Editing a nanobody against RaiA

The target is ribosome-associated translation inhibitor RaiA, from Actinomycetota: MRIEVRGRNVEVTDEMREQVTQKFKRIGQQLSPLARVEVVLSEEQNPAIADKCVAEATLQMKGATLHAHEATPEMTHTIHELAEDVGRQVKRHREKRRKRSRTRRLVNEMRGRPPGGASASL

The starting nanobody, numbered sequentially along its chain, is: QVQLVESGGGLVQPRGSLRLSCAASGFVSYIARVSWYRQAPGKEREMVSTILISKGRTNYSDSVKGRFTISRDNAKNTVYLHMNSLKPEDTAVYYCNAHTMYGDPWGQGTQVTVSS

A model of the two together, with the target as the first chain:
């Protein structure tokens, strides 16, 4: 999976980039090598907003685009929460695909059954 | 990419109520947080309330706690500010703002006037 990290109103440090890369590398092990994620790290500029550290992700994968966003007072925690959210969405998407594939196999097995099944087309 | 349109402002008596709406359009899946701000004449724009779209977590300025409620309707891509127990000090232009991965667009604002 290609992982791109970008900053908006914040300097992306080597530590932040490494944290994002490690977290999303583990998620990417469940996906095609062609999957891509863009992670944007940003800060709210208004001091009245306590959850100023924002992290947002767009994951492009086969058959879906997933979006996630998290905000907390600390960027390390925000990145952690973002990765947990993306991981949950990937898991849900994989479960839906497994269910569709299982249904398709059952239908194909029914059509290959002996003539008793074929007469049901009445 | 994201456009915001406020509505629901008007003239109201003290202790009255209003509901403001912030309708979002465009790439709404990119919106992380929606915030209400207000600006009275001659004053700086101040944060009133925020809502984190993914978790629904809300925050309020001390001046509006207990009187204002922020909420969202994901089906309509709309955030509301329910204003109760209005005071003359609440008179301002109210703006909604979105924090997105591509920028922080503002609406054009809606006037709220609380008069005795």
């Amino acid at each position: 999976m290609r992982i791109e990290v970008r900053g908006r109103n914040v300097e992306v440090t080597d530590e932040m980039r490494e944290q994002v890369t490690q977290k999303f590398k583990r998620i990417g092990q469940q996906l095609s090598p062609l999957a891509r994620v863009e992670v944007v790290l940003s800060e709210e500029q208004n001091p009245a907003i306590a959850d100023k550290c924002v992290a947002e992700a767009t994951l492009q994968m086969k058959g879906a685009t997933l979006h996630a966003h998290e905000a907390t007072p600390e960027m390390t925690h925000t990145i952690h929460e973002l990765a947990e959210d993306v991981g949950r969405q990937v898991k849900r998407h994989r479960e839906k695909r497994r269910k569709r594939s299982r249904t398709r196999r059952l239908v194909n097995e029914m059509r290959g059954r002996p003539p008793g099944g074929a007469s049901a087309s009445l | 990419q994201v456009q915001l349109v406020e509505s629901g402002g008007g003239l109201v008596q003290p202790r009255g109520s209003l509901r403001l709406s912030c309708a979002a359009s465009g790439f709404v899946s990119y919106i992380a947080r929606v915030s209400w701000y207000r600006q009275a004449p001659g004053k700086e724009r101040e944060m009133v309330s925020t809502i984190l779209i993914s978790k629904g977590r809300t925050n309020y300025s001390d001046s509006v706690k207990g009187r204002f409620t922020i909420s969202r309707d994901n089906a309509k891509n709309t955030v509301y500010l329910h204003m109760n127990s209005l005071k003359p000090e609440d008179t301002a232009v109210y703006y909604c703002n979105a924090h997105t991965m591509y920028g922080d667009p503002w609406g054009q604002g809606t006037q709220v006037t609380v008069s005795s």

All structures and binding outcomes here are computed predictions, not measurements.

Round 1. The template, meaning the best design so far, is the starting nanobody. K55N edits a CDR2 lysine that forms salt bridges with target E70 and E81. Modeling suggests that the binder loses affinity upon this edit. N55 makes no lasting contact, probably because a short, neutral amide lacks the reach and charge to pair with these glutamates. K55 stays.

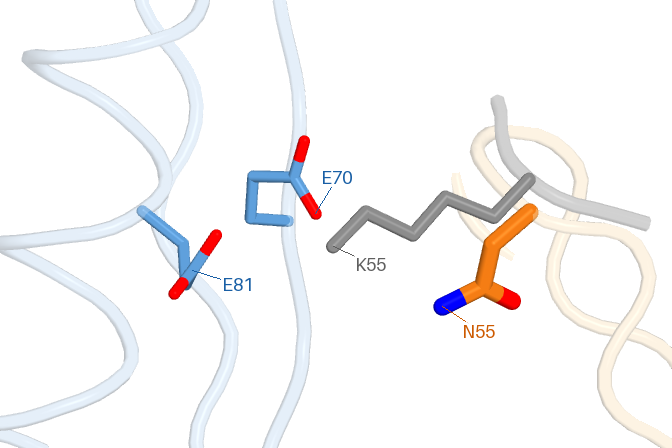
K55N beside target E70 and E81, with the old side chain gray, the new one orange and target residues blue. The close-ups each come from a single predicted structure, whose polar contacts are dashed; the description keeps to bonds found in a majority of the models.

Round 2. Y30L edits a CDR1 tyrosine that rests against H67, on a target strand. Predicted binding goes up. L30 keeps that contact, while the backbone hydrogen bond to target H69 passes from binder S29 to A32. The smaller leucine may let CDR1 settle more closely along the strand. Y30L enters the template.

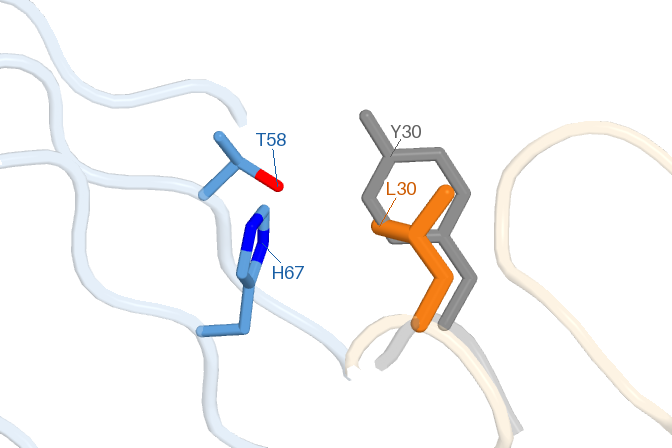
Y30L with target T58 and H67.

Round 3. R33S edits a CDR1 arginine that pairs with target loop residues E44 and D51 and hydrogen-bonds to the D51 backbone. The resulting binder is predicted to grip far less firmly than the template. It docks differently, with S33 against target H77. Losing the positive charge probably removes an anchor to this acidic loop, and R33 stays.

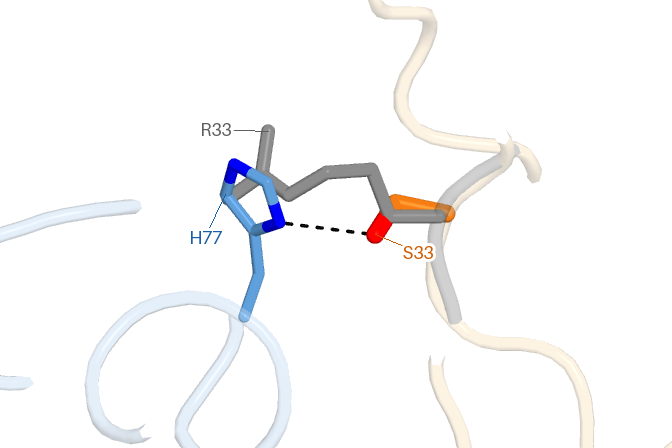
R33S with target H77, the template overlaid on the variant's pose.

Round 4. Y102V edits a CDR3 tyrosine that hydrogen-bonds to E38, on a target strand. It makes predicted binding much weaker, and the variant has no reliable placement on the target. Valine lacks both the hydroxyl and the ring, and either could matter. The template keeps Y102.

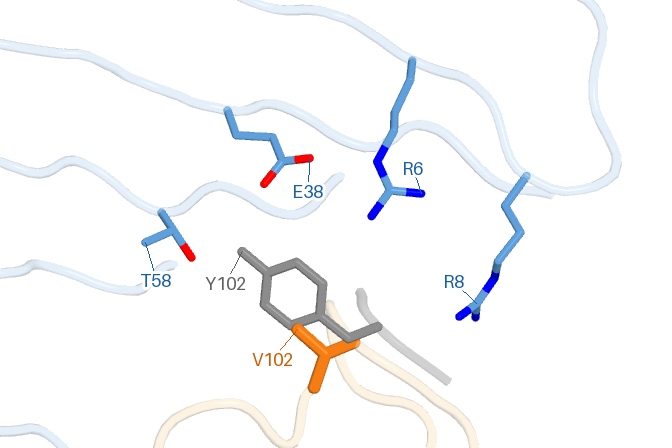
Y102V overlaid on the template's pose, with target R6, R8, E38 and T58.

Round 5. L52F edits a CDR2 leucine that touches target H69 and A71. After this edit, the binder is expected to bind tighter. F52 retains A71 and, in place of H69, reaches target E44, I49 and D51, while binder K55 regains its salt bridge to target E81. The broader ring plausibly fills the space between the target's loop and strand. L52F is carried forward.

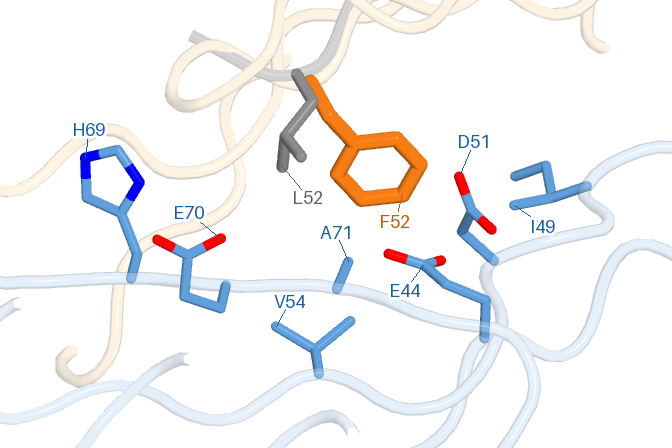
L52F among target E44, I49, D51, H69 and A71.

Round 6. R57K edits a CDR2 arginine that lies against target D51 and forms a salt bridge with it. Applied to the template, it yields a roughly equivalent binder in the prediction. K57 keeps the salt bridge, suggesting that either long, positive side chain serves here. R57 stays.

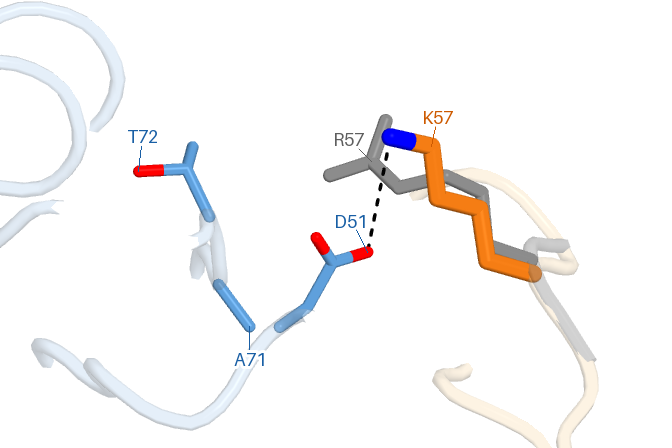
R57K with target D51, A71 and T72.

Round 7. S54D edits a CDR2 serine that touches target H69 and hydrogen-bonds to target E70. Modeling suggests a large loss of affinity. D54 bonds to H69 instead, but its negative charge sits near D85 on the target's helix. Repulsion from this acidic surface probably outweighs the new bond. S54 is retained.

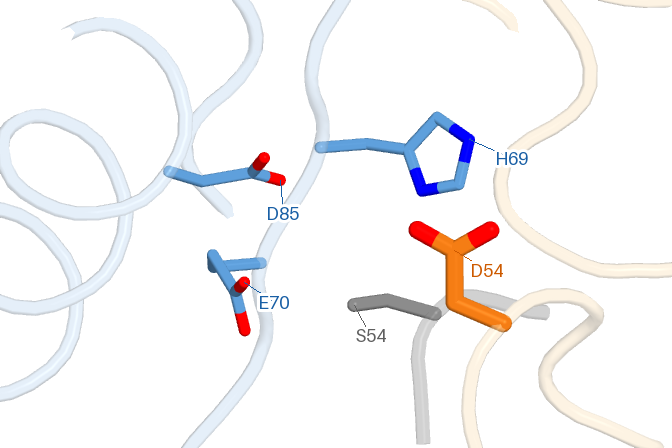
S54D with target H69, E70 and D85.

Round 8. A32I edits a CDR1 alanine nestled against target strand residues E56 and H69. Predicted binding drops sharply, and the model finds no convincing complex. The likely reason is that a bulky, branched side chain cannot fit where a methyl group sits. A32 stays.

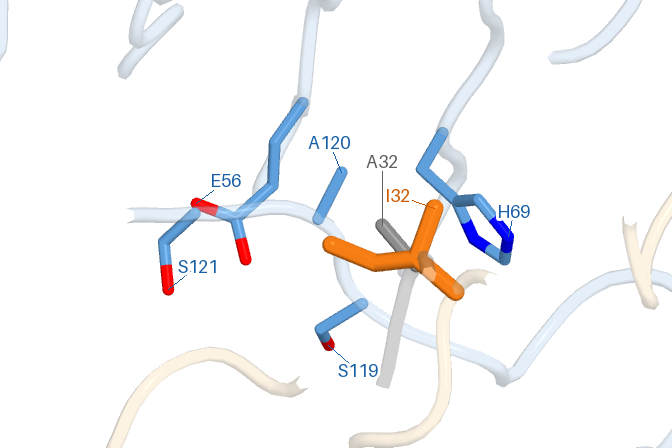
A32I with target E56, H69 and residues S119 to S121.

Round 9. L30M edits the CDR1 leucine touching target H67. This yields a binder predicted to hold the target less firmly than the template. M30 still touches H67, but hydrogen bonds vanish elsewhere, from binder N59 to the target A50 backbone and from binder Y102 to target T58. Leucine's compact shape may seat the binder better than methionine or tyrosine, though the local contacts do not explain it. L30 stays.

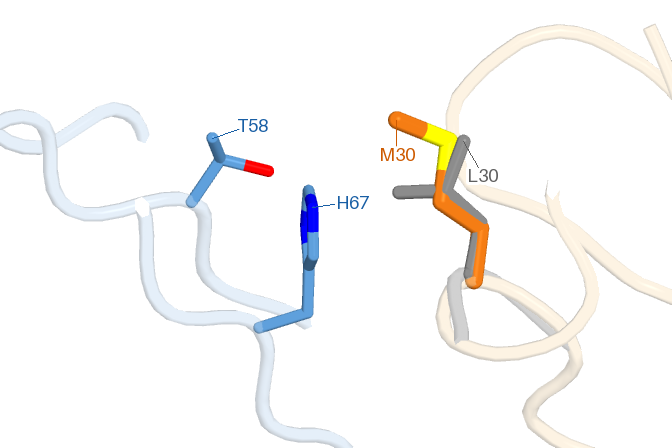
L30M with target T58 and H67.

Round 10. N59M edits a CDR2 asparagine that touches I49 and hydrogen-bonds to the A50 backbone, both in the target's loop. It makes computed binding much weaker. The binder shifts, and M59 only grazes target E44. Methionine has no amide to offer the loop's backbone, which probably costs the binder its hold there. N59 stays.

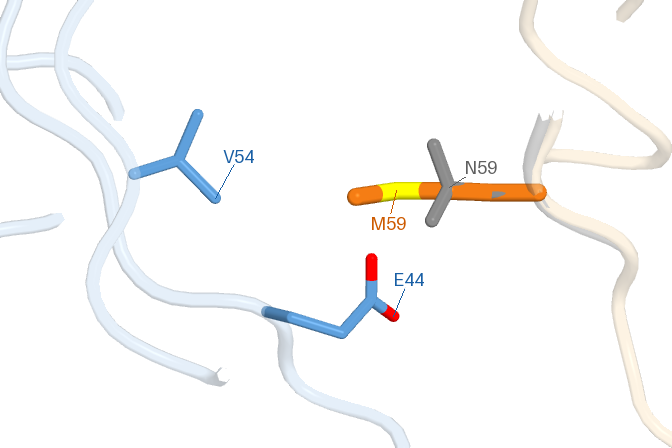
N59M with target E44 and V54, the template overlaid on the variant's pose.

Round 11. M101L edits a CDR3 methionine that lies across target strand residues E38, V40, E56, A57 and T58, while its backbone hydrogen-bonds to target R6 and E56. After the edit, the binder is expected to bind far more loosely, and its position is uncertain. Leucine is similarly hydrophobic, so the site may depend on methionine's slender, flexible shape. M101 stays.

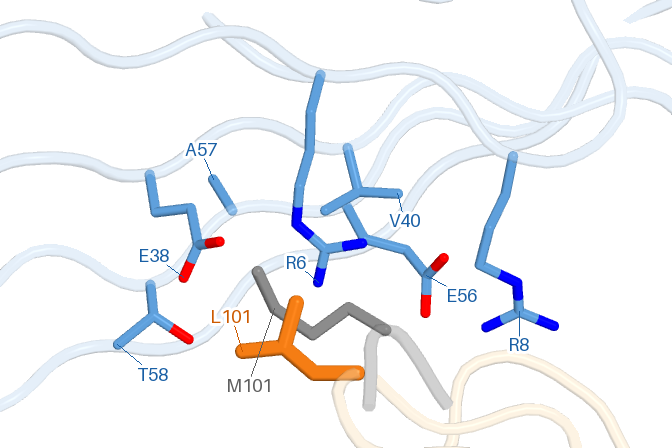
M101L overlaid on the template's pose, with target R6, E38, V40, E56 and T58.

Round 12. R33G edits the CDR1 arginine, which now lies against target E44 and forms a salt bridge with it. The edit yields a far looser binder in the prediction, with no dependable docking. Like serine, glycine removes both reach and charge, supporting the idea that R33 is an anchor. The template is unchanged.

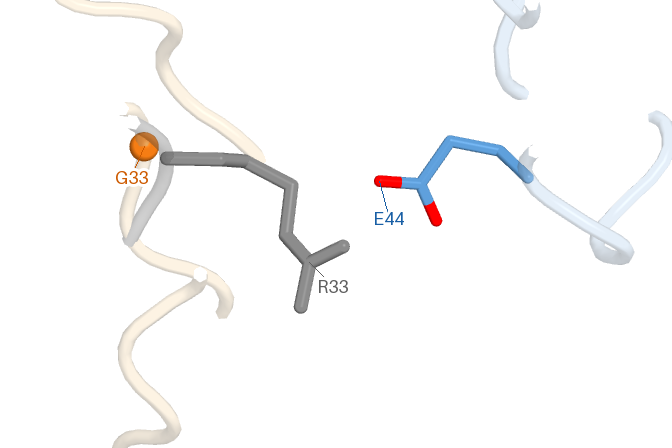
R33G overlaid on the template's pose, with target E44.

Round 13. T100V edits a CDR3 threonine whose backbone hydrogen-bonds to target R8. Modeling suggests that the binder loses much of its affinity. V100 keeps that bond, but binder M101 loses its bond to target R6, binder N59 leaves the target loop, and binder K55 comes near the like-charged target R88. Valine nearly matches threonine in shape, so the hydroxyl may help organize CDR3, although no target contact shows this. T100 stays.

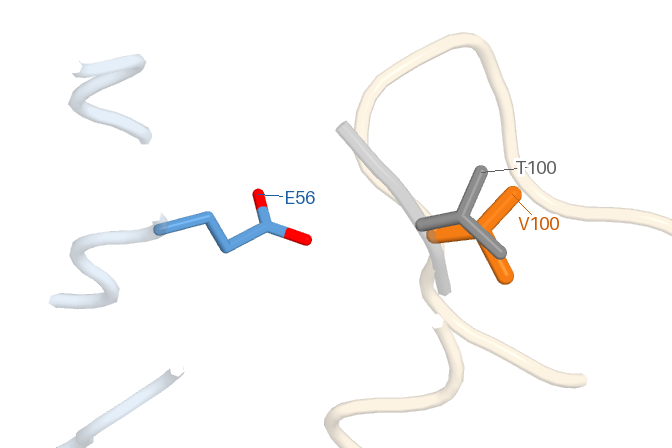
T100V with target E56.

Round 14. H99F edits a CDR3 histidine that hydrogen-bonds to target E56. Predicted binding falls steeply, and no trustworthy arrangement emerges. Phenylalanine cannot make that bond and would put a nonpolar ring among charged target residues, which is the probable cause. The template keeps H99.

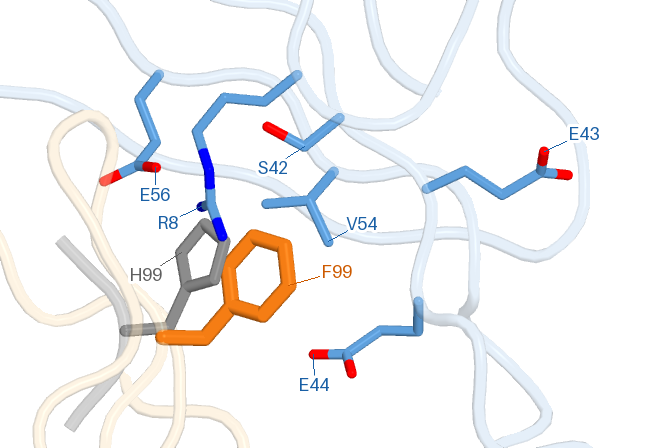
H99F with target R8, S42, E44, V54 and E56.

Round 15. I31M edits a CDR1 isoleucine that meets target H69 through a backbone hydrogen bond. The resulting binder is predicted to grip about as firmly as the template. M31 keeps the bond, consistent with a position where the main chain does the work. I31 stays.

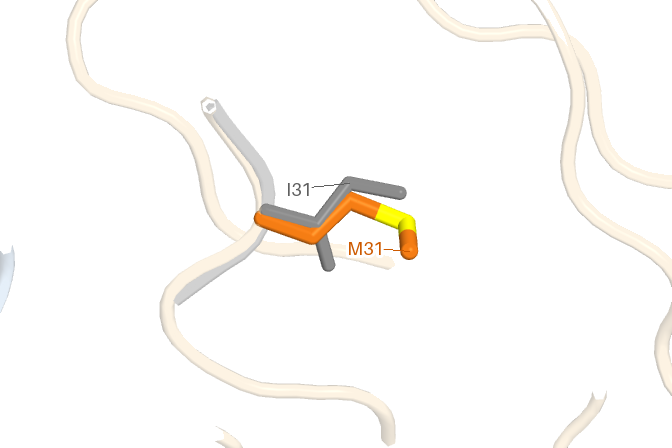
I31M, with no target residue close enough to be drawn.

Round 16. M101Y edits the CDR3 methionine spanning the target strands around V40 and E56. It makes modeled binding much weaker, leaving the binder without a credible placement. A rigid ring probably cannot follow the surface as methionine does, and it may displace the backbone bonds too. M101 stays.

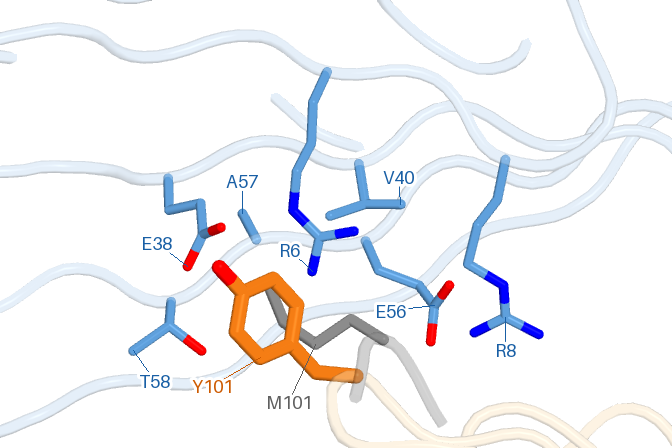
M101Y overlaid on the template's pose, with target R6, E38, V40, E56 and T58.

Round 17. M101W edits the same methionine, with its contacts to target V40, E56 and their neighbors. After this edit, the binder is expected to bind far more loosely, again with an uncertain pose. Leucine, tyrosine and tryptophan all fare poorly, which suggests that an unbranched, flexible chain matters more than hydrophobic bulk. The template is unchanged.

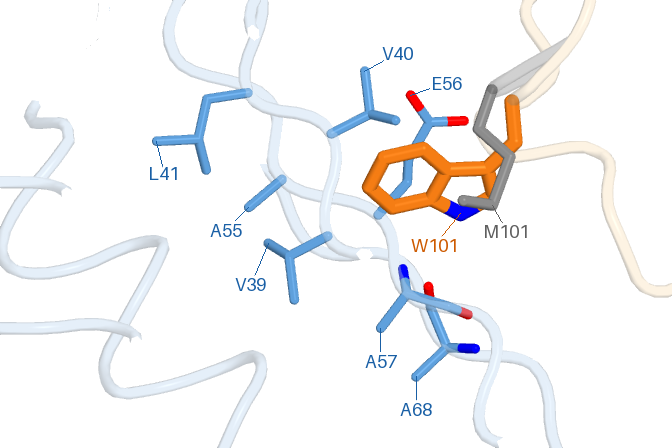
M101W overlaid on the template's pose, with target V40, L41, E56 and A57.

Round 18. N59Q edits the CDR2 asparagine that touches target I49 and bonds to the target A50 backbone. It yields a binder predicted to be about equivalent to the template. Q59 touches I49 and A50 and bonds to the backbones of target A48 and A50, though binder A32 and R33 lose some packing. Unlike methionine, glutamine preserves the amide, which appears to be what this loop needs. N59 stays.

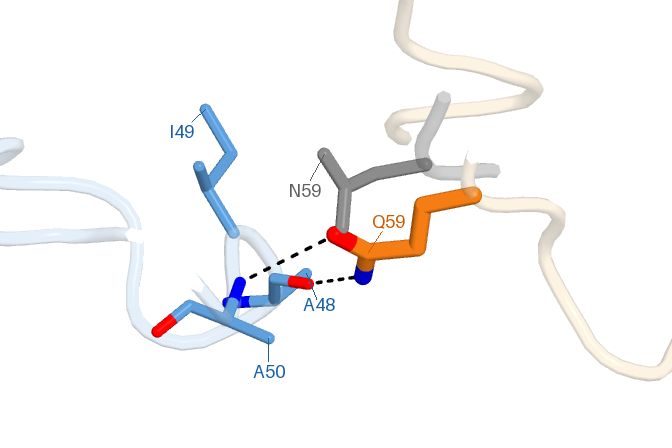
N59Q with target A48, I49 and A50.

Round 19. H99R edits the CDR3 histidine bonded to target E56. Modeling suggests that the binder gains affinity. R99 gives up that bond and forms a salt bridge with target E44, while binder M47 and T50 come to rest against target I49. The new charge pair apparently outweighs the nearness of positive target R8. As the phenylalanine variant also implied, this site seems to suit a hydrogen-bond donor. H99R enters the template.

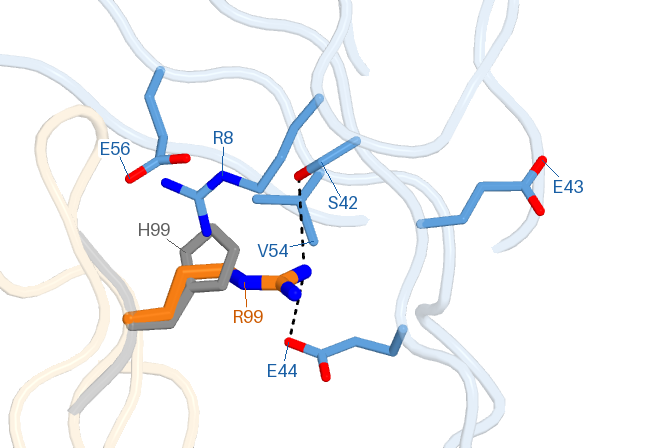
H99R with target R8, S42, E44, V54 and E56.

The best design combines Y30L, L52F and H99R, and is predicted to bind far better than the start, with a confidently modeled interface: QVQLVESGGGLVQPRGSLRLSCAASGFVSLIARVSWYRQAPGKEREMVSTIFISKGRTNYSDSVKGRFTISRDNAKNTVYLHMNSLKPEDTAVYYCNARTMYGDPWGQGTQVTVSS

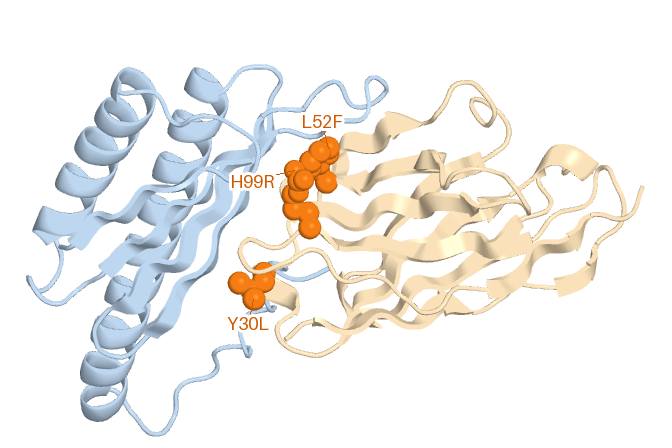
The whole final complex, with the target pale blue, the binder pale orange and the side chains that differ from the start as orange spheres.

Against RaiA, the predictions favor long, positive side chains facing the acidic residues: binder R33 and R99 at target E44, K55 at target E70 and E81, and arginine or lysine at 57 for target D51. The target's loop also suits binder F52, which spans from I49 to the strand at A71, and an amide at binder position 59 for the loop's backbone.

Along the target's strands, the predictions favor a close fit: binder L30 at target H67, a small A32 at target E56 and H69, a neutral S54 beside target E70, and flexible M101 across target V40 and E56. Binder position 31 acts through its backbone and accepts isoleucine or methionine. Binder T100 and Y102 are worth keeping, though Y102 shows no steady target contact in the final model.

The predictions disfavor removing the binder's charge at 33 or 55, adding an acid at 54, enlarging 32 to isoleucine, putting branched or aromatic side chains at 101, and replacing the polar residues at 59, 99, 100 or 102 with nonpolar ones.